# Reading a minibinder interface on a MarR-type protein

The starting design is a 64-residue minibinder that lays its first helix across an HTH MarR-type domain-containing protein from Actinomycetes. That helix makes most of the contacts, largely with nonpolar parts of the target's helices and loops, while the second helix touches one edge.

Target: MLDAEGNSPGATEPRRPPVSREERMHTDRRNLPRLLSEAERWFDEALRAALEAAGAAPVSPTQIQLFAVLDEAGTTVSGLARRMGVTRQTAHQAVHGLVTAGLLAQVPDPASARQRLIRRTEEGRRAHRRAERILEGLEEELAARIGRAAADALRAALEAPWGPPPSARAPAVREDERTHAEGTAETEVEET

Starting design: MSARMKVLYYFLALPIFRRRYRRLKRSGSPEDLAEARRAFEQFKRAFKRVFGLELSDEDLEKPL

In silico complex, binder last:
Amino acid sequence: MLDAEGNSPGATEPRRPPVSREERMHTDRRNLPRLLSEAERWFDEALRAALEAAGAAPVSPTQIQLFAVLDEAGTTVSGLARRMGVTRQTAHQAVHGLVTAGLLAQVPDPASARQRLIRRTEEGRRAHRRAERILEGLEEELAARIGRAAADALRAALEAPWGPPPSARAPAVREDERTHAEGTAETEVEET
Amino acid sequence: MSARMKVLYYFLALPIFRRRYRRLKRSGSPEDLAEARRAFEQFKRAFKRVFGLELSDEDLEKPL
């Protein structure tokens, strides 16, 4: 019996005949991107019931994303668009809606009279803090289940500087056949 | 949508409901106001299911 926390399902190849516990331990080691995806799903499943309300409130996914990427010092509309990967017009529309709702404000940039910064209002900061406390509670539950030392180690590893991602390379099954592909503008680099 | 985004949805939506409701109460039609109340009822049920917390109609009317 492997651990009960999902080592069996969701492999890249889900269709396998029943195997012994020892075989599963040797053949079912999941790669790290898969493990990270499964960990994120654990948090997501804690909120599964929330999907039913997605159409009830006048808050778009773009507005939520914009609110989530703000920093405390404030950010220009161009900066928000860049972080979100959307057009400036799309970011501006989301800002306008959140300003109208009293969650964001535009303020003059003290470093530049021609620029405006977008910041959370006091009501916006309260909403943000309430959301963060819920997520902190989920993290505390994880620590209760796997132990504080393990939870702290996981956080430290994720917060460590990983540096820029490397160029993707094909798996080395026959190195001769794949060496040339590595040297050409590898573009689909590992995005997982 | 990520777990963080889902949680933010609920806590951003509440003040948006409050501001919309106050605006409609001042200058909206009775039909628009009734629709806003129905949407808030659906939201209250979802909020309770996710967080175990009760919201009331008073949460729409209180100052921010």

All structures and effects described here are computed from models of the interface, not measured. Each design is compared with the baseline, the best design up to that point. Replacements always refer to binder residues.

## The first helix and its neighbour

Q: In the first helix, Leu8 rests against target Phe67, Ala68, His128 and Ala131, and Leu12 against target Ile64, Phe67 and Leu103. Would Leu8Ala with Leu12Ile disrupt predicted binding?

A: Yes, severely, and the model cannot place the binder reliably. Alanine probably leaves a hollow where Leu8 fills the space between target helices, though this pair cannot separate the two effects.

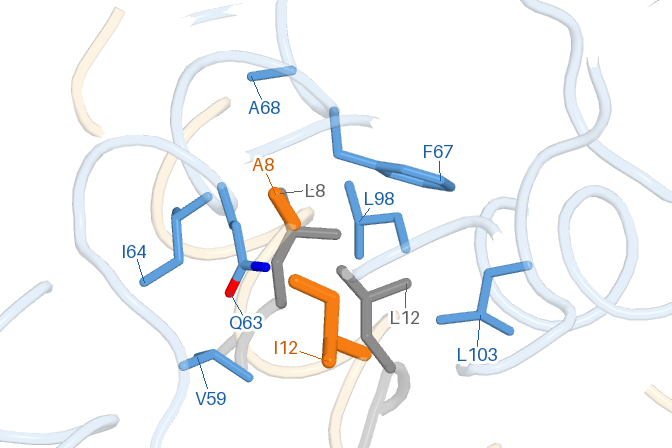
Leu8Ala and Leu12Ile near target Ile64, Phe67, Ala68 and Leu103, with old side chains gray, new ones orange and target residues blue. Here and below, any dashes link polar atoms that lie close in one sampled model; the text goes by what most predictions agree on, which may be fewer bonds.

Q: Arg20, in the first helix, touches target Pro58. Arg49, in the second, touches target Ala49 and forms a salt bridge with target Glu52. How do Arg20Glu and Arg49Leu affect the computed favourability of binding?

A: It falls sharply, and no trustworthy arrangement emerges. Leucine cannot keep the salt bridge, and glutamate reverses the charge at position 20. Either could contribute.

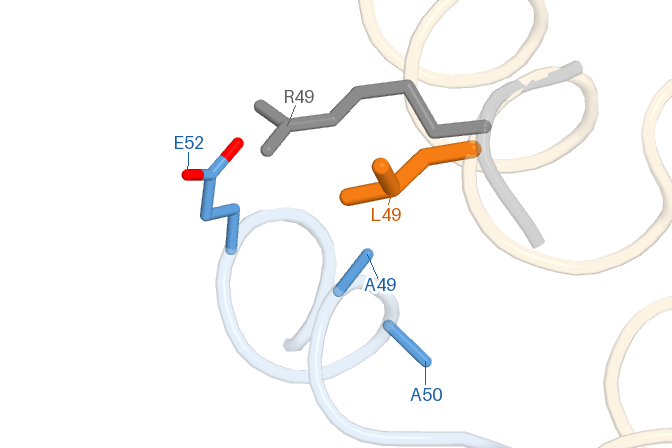
Arg49Leu near target Ala49, Ala50 and Glu52, with the variant overlaid on the baseline's pose.

Q: Tyr9 lies against target Ala53, Ala54, Ala57, Val59 and Ile64, hydrogen bonding to the backbone of Ala53 and Ala57. The second helix's Ala46 also touches target Ala53. If I introduce Tyr9Trp and Ala46Leu, does predicted binding go down?

A: Yes, it drops a long way, leaving the binder's position uncertain. Tryptophan lacks tyrosine's hydroxyl, and two larger side chains may crowd the place where the target helix turns into a loop.

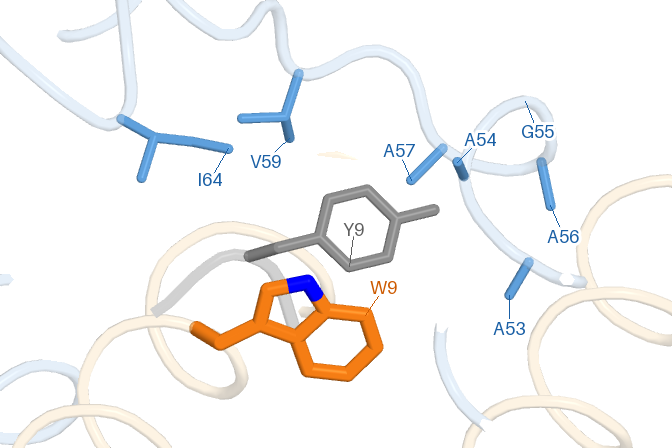
Tyr9Trp near target Ala53, Ala57, Val59 and Ile64, with the variant overlaid on the baseline's pose.

Q: Does modelled binding survive Tyr9Arg and Ala46Val, at those same positions around target Ala53?

A: No, it weakens, again without a dependable placement. Arginine can donate hydrogen bonds, but its charge seems ill suited to this nonpolar patch. Both designs that replace Tyr9 also enlarge Ala46, so the cause remains shared.

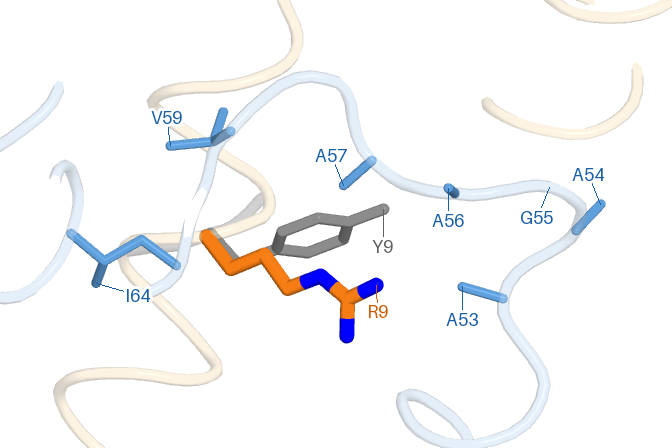
Tyr9Arg near target Ala53, Ala54, Ala57 and Ile64.

## Along the first helix

Q: Arg4 touches target Ala68 and Leu135, bonds to the Ala68 backbone and pairs with target Glu132, though it sits near the like charge of target Arg120. Lys6 touches target Leu47 and pairs with target Asp44. Do Arg4Gln and Lys6Arg improve complementarity?

A: No, predicted binding is about unchanged, and the baseline stays. Gln4 keeps only target Leu135 and Arg6 only target Leu47, while binder Ala3 gains a backbone hydrogen bond to target Asp44. Both salt bridges vanish, suggesting that they add little or that the new bond and reduced repulsion compensate.

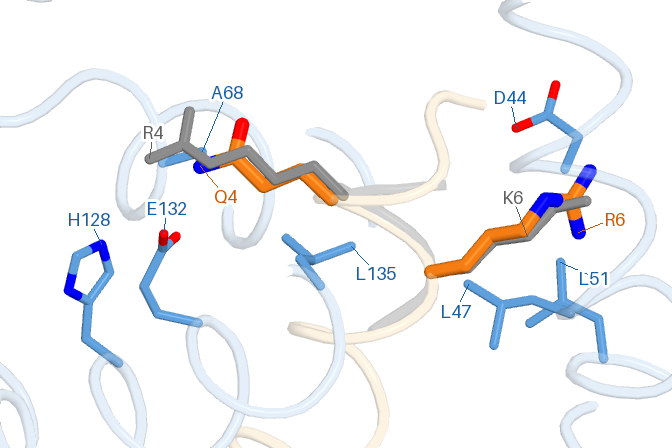
Arg4Gln and Lys6Arg near target Asp44, Leu47, Ala68, Glu132 and Leu135.

Q: Ala3 touches target Phe43, and Leu12 meets target Ile64, Phe67 and Leu103. Would Ala3Ser with Leu12Ile disrupt binding in the model?

A: No, it looks undisturbed, though no better, so neither is kept. Ser3 hydrogen bonds to target Glu40 and the Asp44 backbone. Ile12 trades target Ile64 for Val59 and keeps its other partners. This tolerance points to Leu8Ala as the likelier problem in the first design.

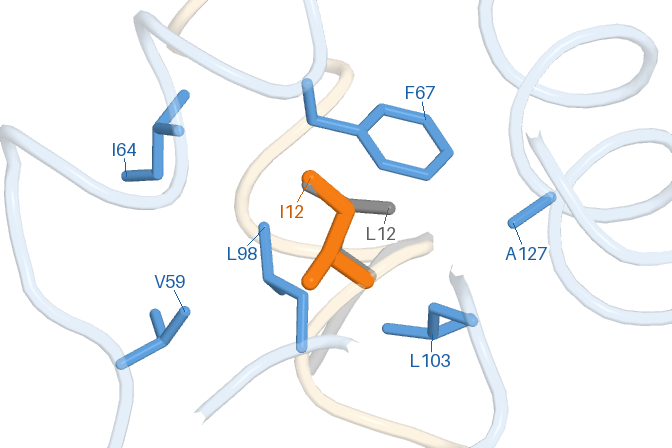
Leu12Ile near target Val59, Ile64, Phe67 and Leu103.

Q: Val7 nestles among target Leu47, Ala131, Ile134 and Leu135, and Phe11 covers target Ala127, Arg130, Ala131 and Ile134. What do Val7Leu and Phe11Val do to the computed favourability of binding?

A: It goes down steeply, and the complex is no longer modelled with confidence. Both side chains remain hydrophobic, so shape is the probable issue: leucine may overfill one site while valine underfills the next.

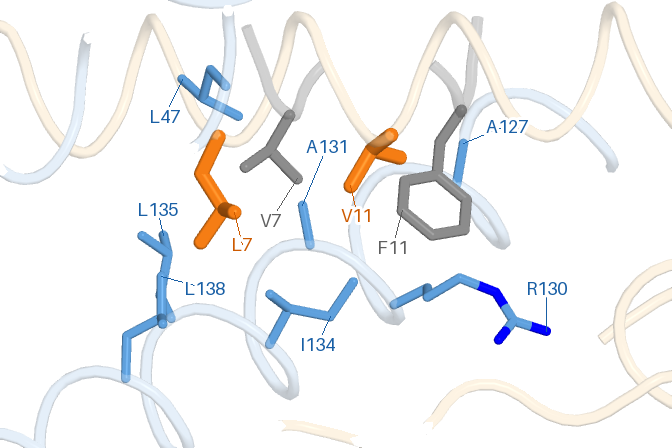
Val7Leu and Phe11Val near target Leu47, Ala127, Ala131 and Ile134.

Q: Leu8 sits between target Phe67 and His128, and Arg49 pairs with target Glu52. If I introduce Leu8Phe and Arg49Phe, does predicted binding go down?

A: Yes, greatly, with no reliable placement. Alongside the alanine result, this suggests that position 8 prefers a leucine-sized group. However, losing Arg49 offers another explanation.

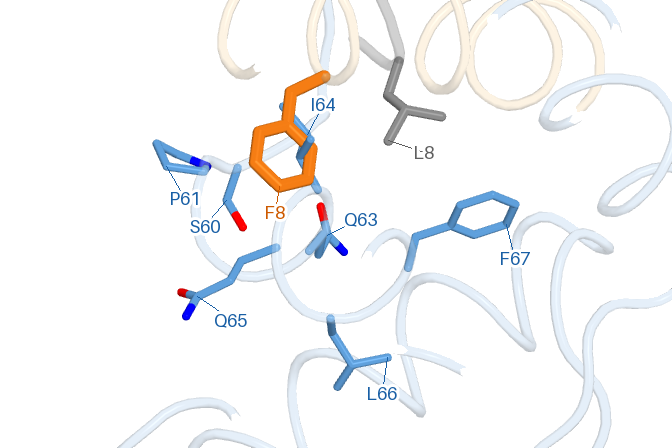
Leu8Phe near target Gln63, Ile64 and Phe67, with the variant overlaid on the baseline's pose.

## The edges of the interface

Q: Farther along the first helix, Phe17 touches target Ala57 and Pro58. Arg19 touches target Ala101 and Gly102 and bonds to the Ala101 backbone. Does modelled binding survive Phe17Leu and Arg19Ala?

A: Yes, and it improves, making this the baseline. Leu17 only grazes target Pro58, and Ala19 only brushes target Thr100 and Ala101. These sparser contacts do not explain the gain.

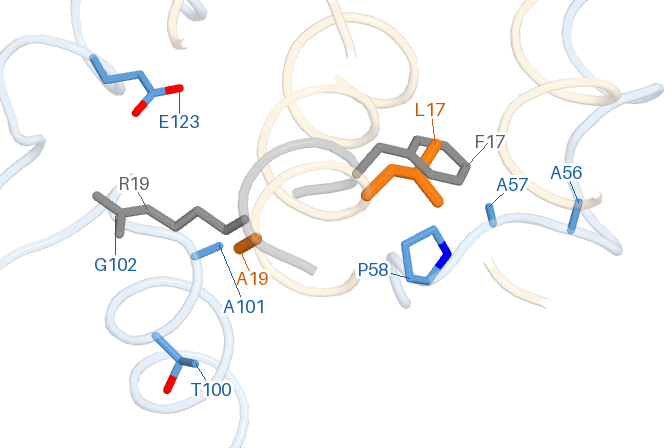
Phe17Leu and Arg19Ala near target Ala57, Pro58, Thr100 and Ala101.

Q: In this baseline, Lys6 lies against target Leu47 and Ala50, and the second helix's Val50 against target Ala49. Do Lys6Leu and Val50Ala improve complementarity?

A: Yes, predicted binding improves, and both are carried forward. Leu6 meets target Ala50 and Leu51, and the binder's new Ala50 touches the target's Ala50. Binder Tyr10 gains contact and a hydrogen bond with the backbone of target Ala54, while Tyr9 lets go of target Ala53. Leucine plausibly suits this nonpolar surface better than lysine, and the smaller alanine may let the helices settle differently.

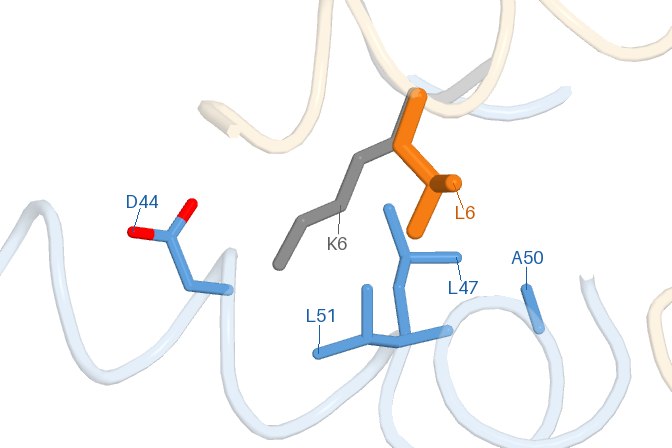
Lys6Leu near target Leu47, Ala50 and Leu51.

Q: On the first helix, Met5 touches target Ile64 and Gln65, and Pro15 touches target Leu103 and Glu123. Would Met5Glu with Pro15Tyr disrupt predicted binding?

A: No, it enhances binding in the model, and the pair joins the baseline. Glu5 keeps only target Ile64. Tyr15 retains proline's partners, extends to target Arg126, Ala127 and Arg130, and hydrogen bonds to Arg130. The backbone of binder Asp59 also bonds to that arginine. The ring's wider reach is a plausible source of the gain, and removing proline may steady the helix, but neither replacement is tested alone.

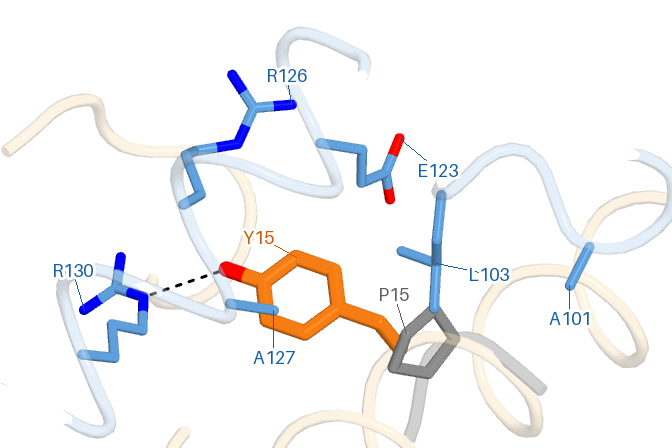
Pro15Tyr near target Leu103, Glu123, Arg126, Ala127 and Arg130.

## Around the target helix bearing Arg130

Q: Tyr15 now spans target Leu103 to Arg130, while Leu60, in the third helix, skims target Arg126 and Arg130. How is the computed favourability of binding affected by Tyr15Asn and Leu60Asp?

A: It goes down markedly. Asn15 reaches only target Leu103, and Asp60 makes no lasting target contact despite the nearby arginines. The lost coverage may matter, or aspartate may unsettle the binder's own fold.

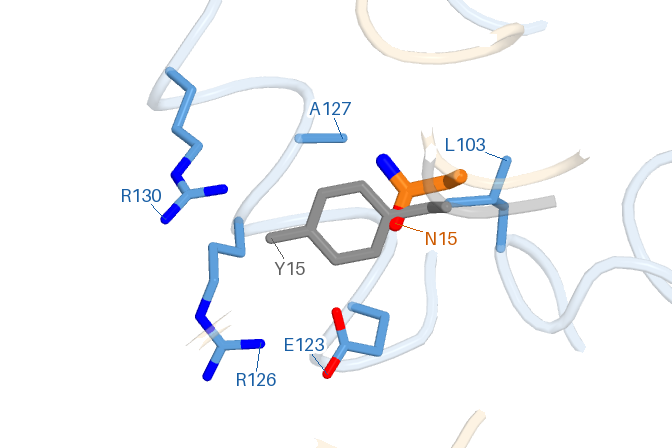
Tyr15Asn near target Leu103, Glu123, Arg126 and Arg130.

Q: Phe11 covers target Ala127, Arg130, Ala131 and Ile134, and Leu12 now meets target Val59, Ile64 and Phe67. If I introduce Phe11Leu and Leu12Ile, does predicted binding go down?

A: Yes, it drops substantially. Leu11 loses target Ala127 and Ile134, whereas Ile12 keeps leucine's partners and adds target Leu103. Since Ile12 is tolerated in an earlier design, the missing ring at position 11 is the stronger suspect.

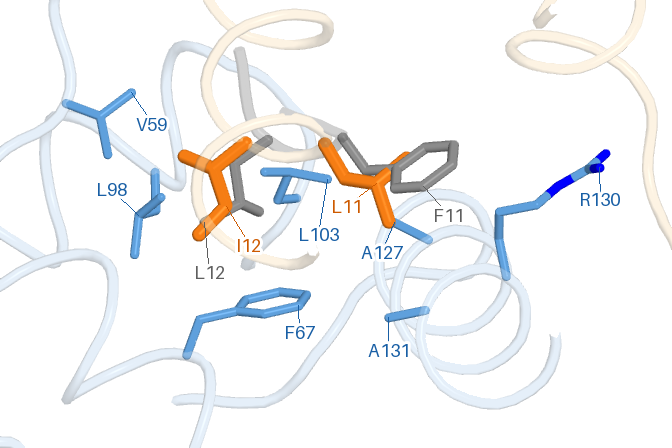
Phe11Leu and Leu12Ile near target Val59, Phe67, Ala127, Arg130 and Ala131.

Q: Arg4 still bonds to target Glu132 and the Ala68 backbone, and Tyr15 to target Arg130. Does modelled binding survive Arg4Tyr and Tyr15Ser?

A: Yes, essentially intact, and the baseline stays. Tyr4 lies against target Ala68, His128, Ala131 and Leu135, hydrogen bonding to His128. Ser15 touches target Leu103 and Glu123 and bonds to Glu123. A gain at position 4 may offset a loss at 15, or serine may simply be adequate. Either way, Tyr15 is not indispensable.

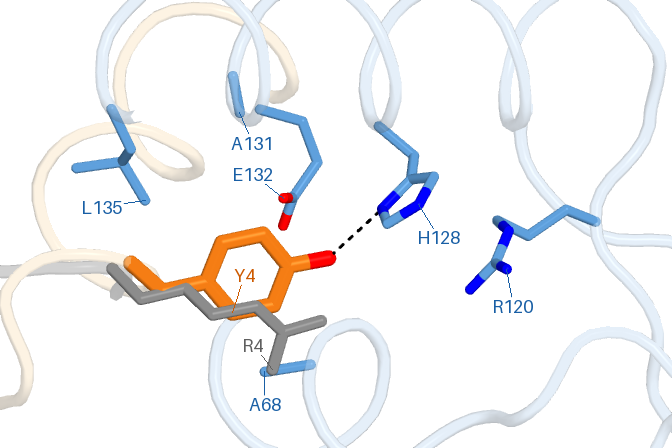
Arg4Tyr near target Ala68, His128, Ala131 and Leu135.

Q: Ala3 now makes only glancing contact with target Asp44, Leu47 and Leu135, and Leu12 sits against target Val59, Ile64 and Phe67. Do Ala3Leu and Leu12Met improve complementarity?

A: No, predicted binding worsens. Leu3 engages target Phe43, Leu47 and Leu135, and Met12 adds target Leu98 and Leu103. Elsewhere, binder Val7 loses target Leu47, Phe51 loses target Ala50, and Asp59 loses its bond to target Arg130. The longer side chains may gain their contacts by displacing others.

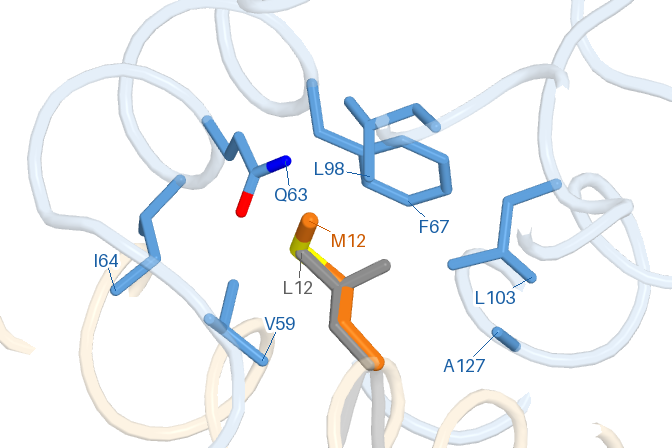
Leu12Met near target Val59, Ile64, Phe67, Leu98 and Leu103.

Q: Tyr15 rests on and bonds to target Arg130, while Arg49 now just brushes target Ala49 and Ala53. Would Tyr15Leu with Arg49His disrupt predicted binding?

A: Yes, badly, and the binder's placement becomes uncertain. Leucine lacks the hydroxyl that lets tyrosine or serine bond to the target here. Yet every design that replaces Arg49 also fares poorly, so the cause is unresolved.

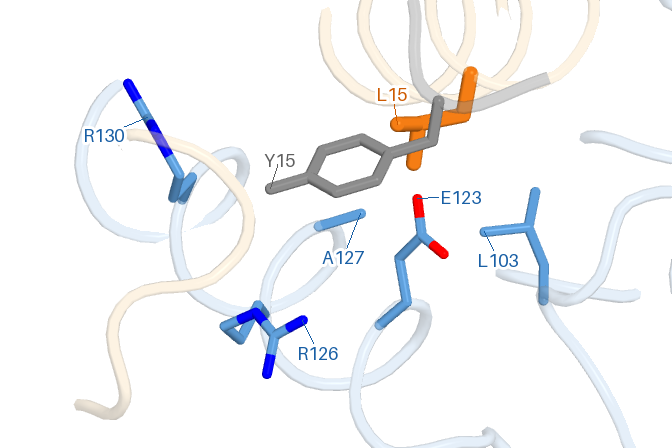
Tyr15Leu near target Leu103, Glu123, Arg126 and Arg130.

## The interface as a whole

The best design carries Met5Glu, Lys6Leu, Pro15Tyr, Phe17Leu, Arg19Ala and Val50Ala. It is predicted to bind far better than the starting design, with a confidently modelled interface.

Final design: MSARELVLYYFLALYILRARYRRLKRSGSPEDLAEARRAFEQFKRAFKRAFGLELSDEDLEKPL

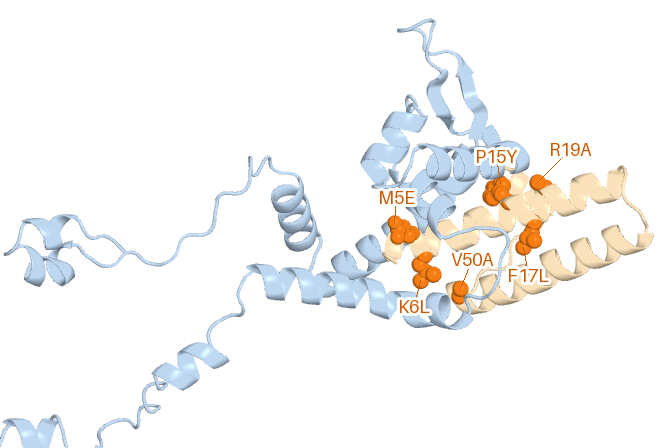
The final complex, with the target pale blue, the binder pale orange and side chains that differ from the start shown as orange spheres.

Because replacements come in pairs, preferences at single positions are inferences. The predictions favor a closely fitted hydrophobic face on the binder's first helix: a compact Val7, a medium-sized Leu8 against target Phe67 and His128, an aromatic Phe11 over target Ala127 and Ile134, and leucine or possibly isoleucine at 12. Tyr9 and Tyr10 add rings that lie on the target's alanine-rich edge and hydrogen bond to its backbone.

Around that core, they favor nonpolar Leu6 together with a small residue at 50, and tyrosine at 15 reaching target Arg130, although serine there is tolerated alongside Tyr4. Position 4 accepts varied side chains, and 17 and 19 can be trimmed together. The predictions argue against resizing positions 7, 8 and 11, replacing Tyr9 while enlarging Ala46, lengthening 3 and 12 together, and, more tentatively, removing Arg49 or Leu60.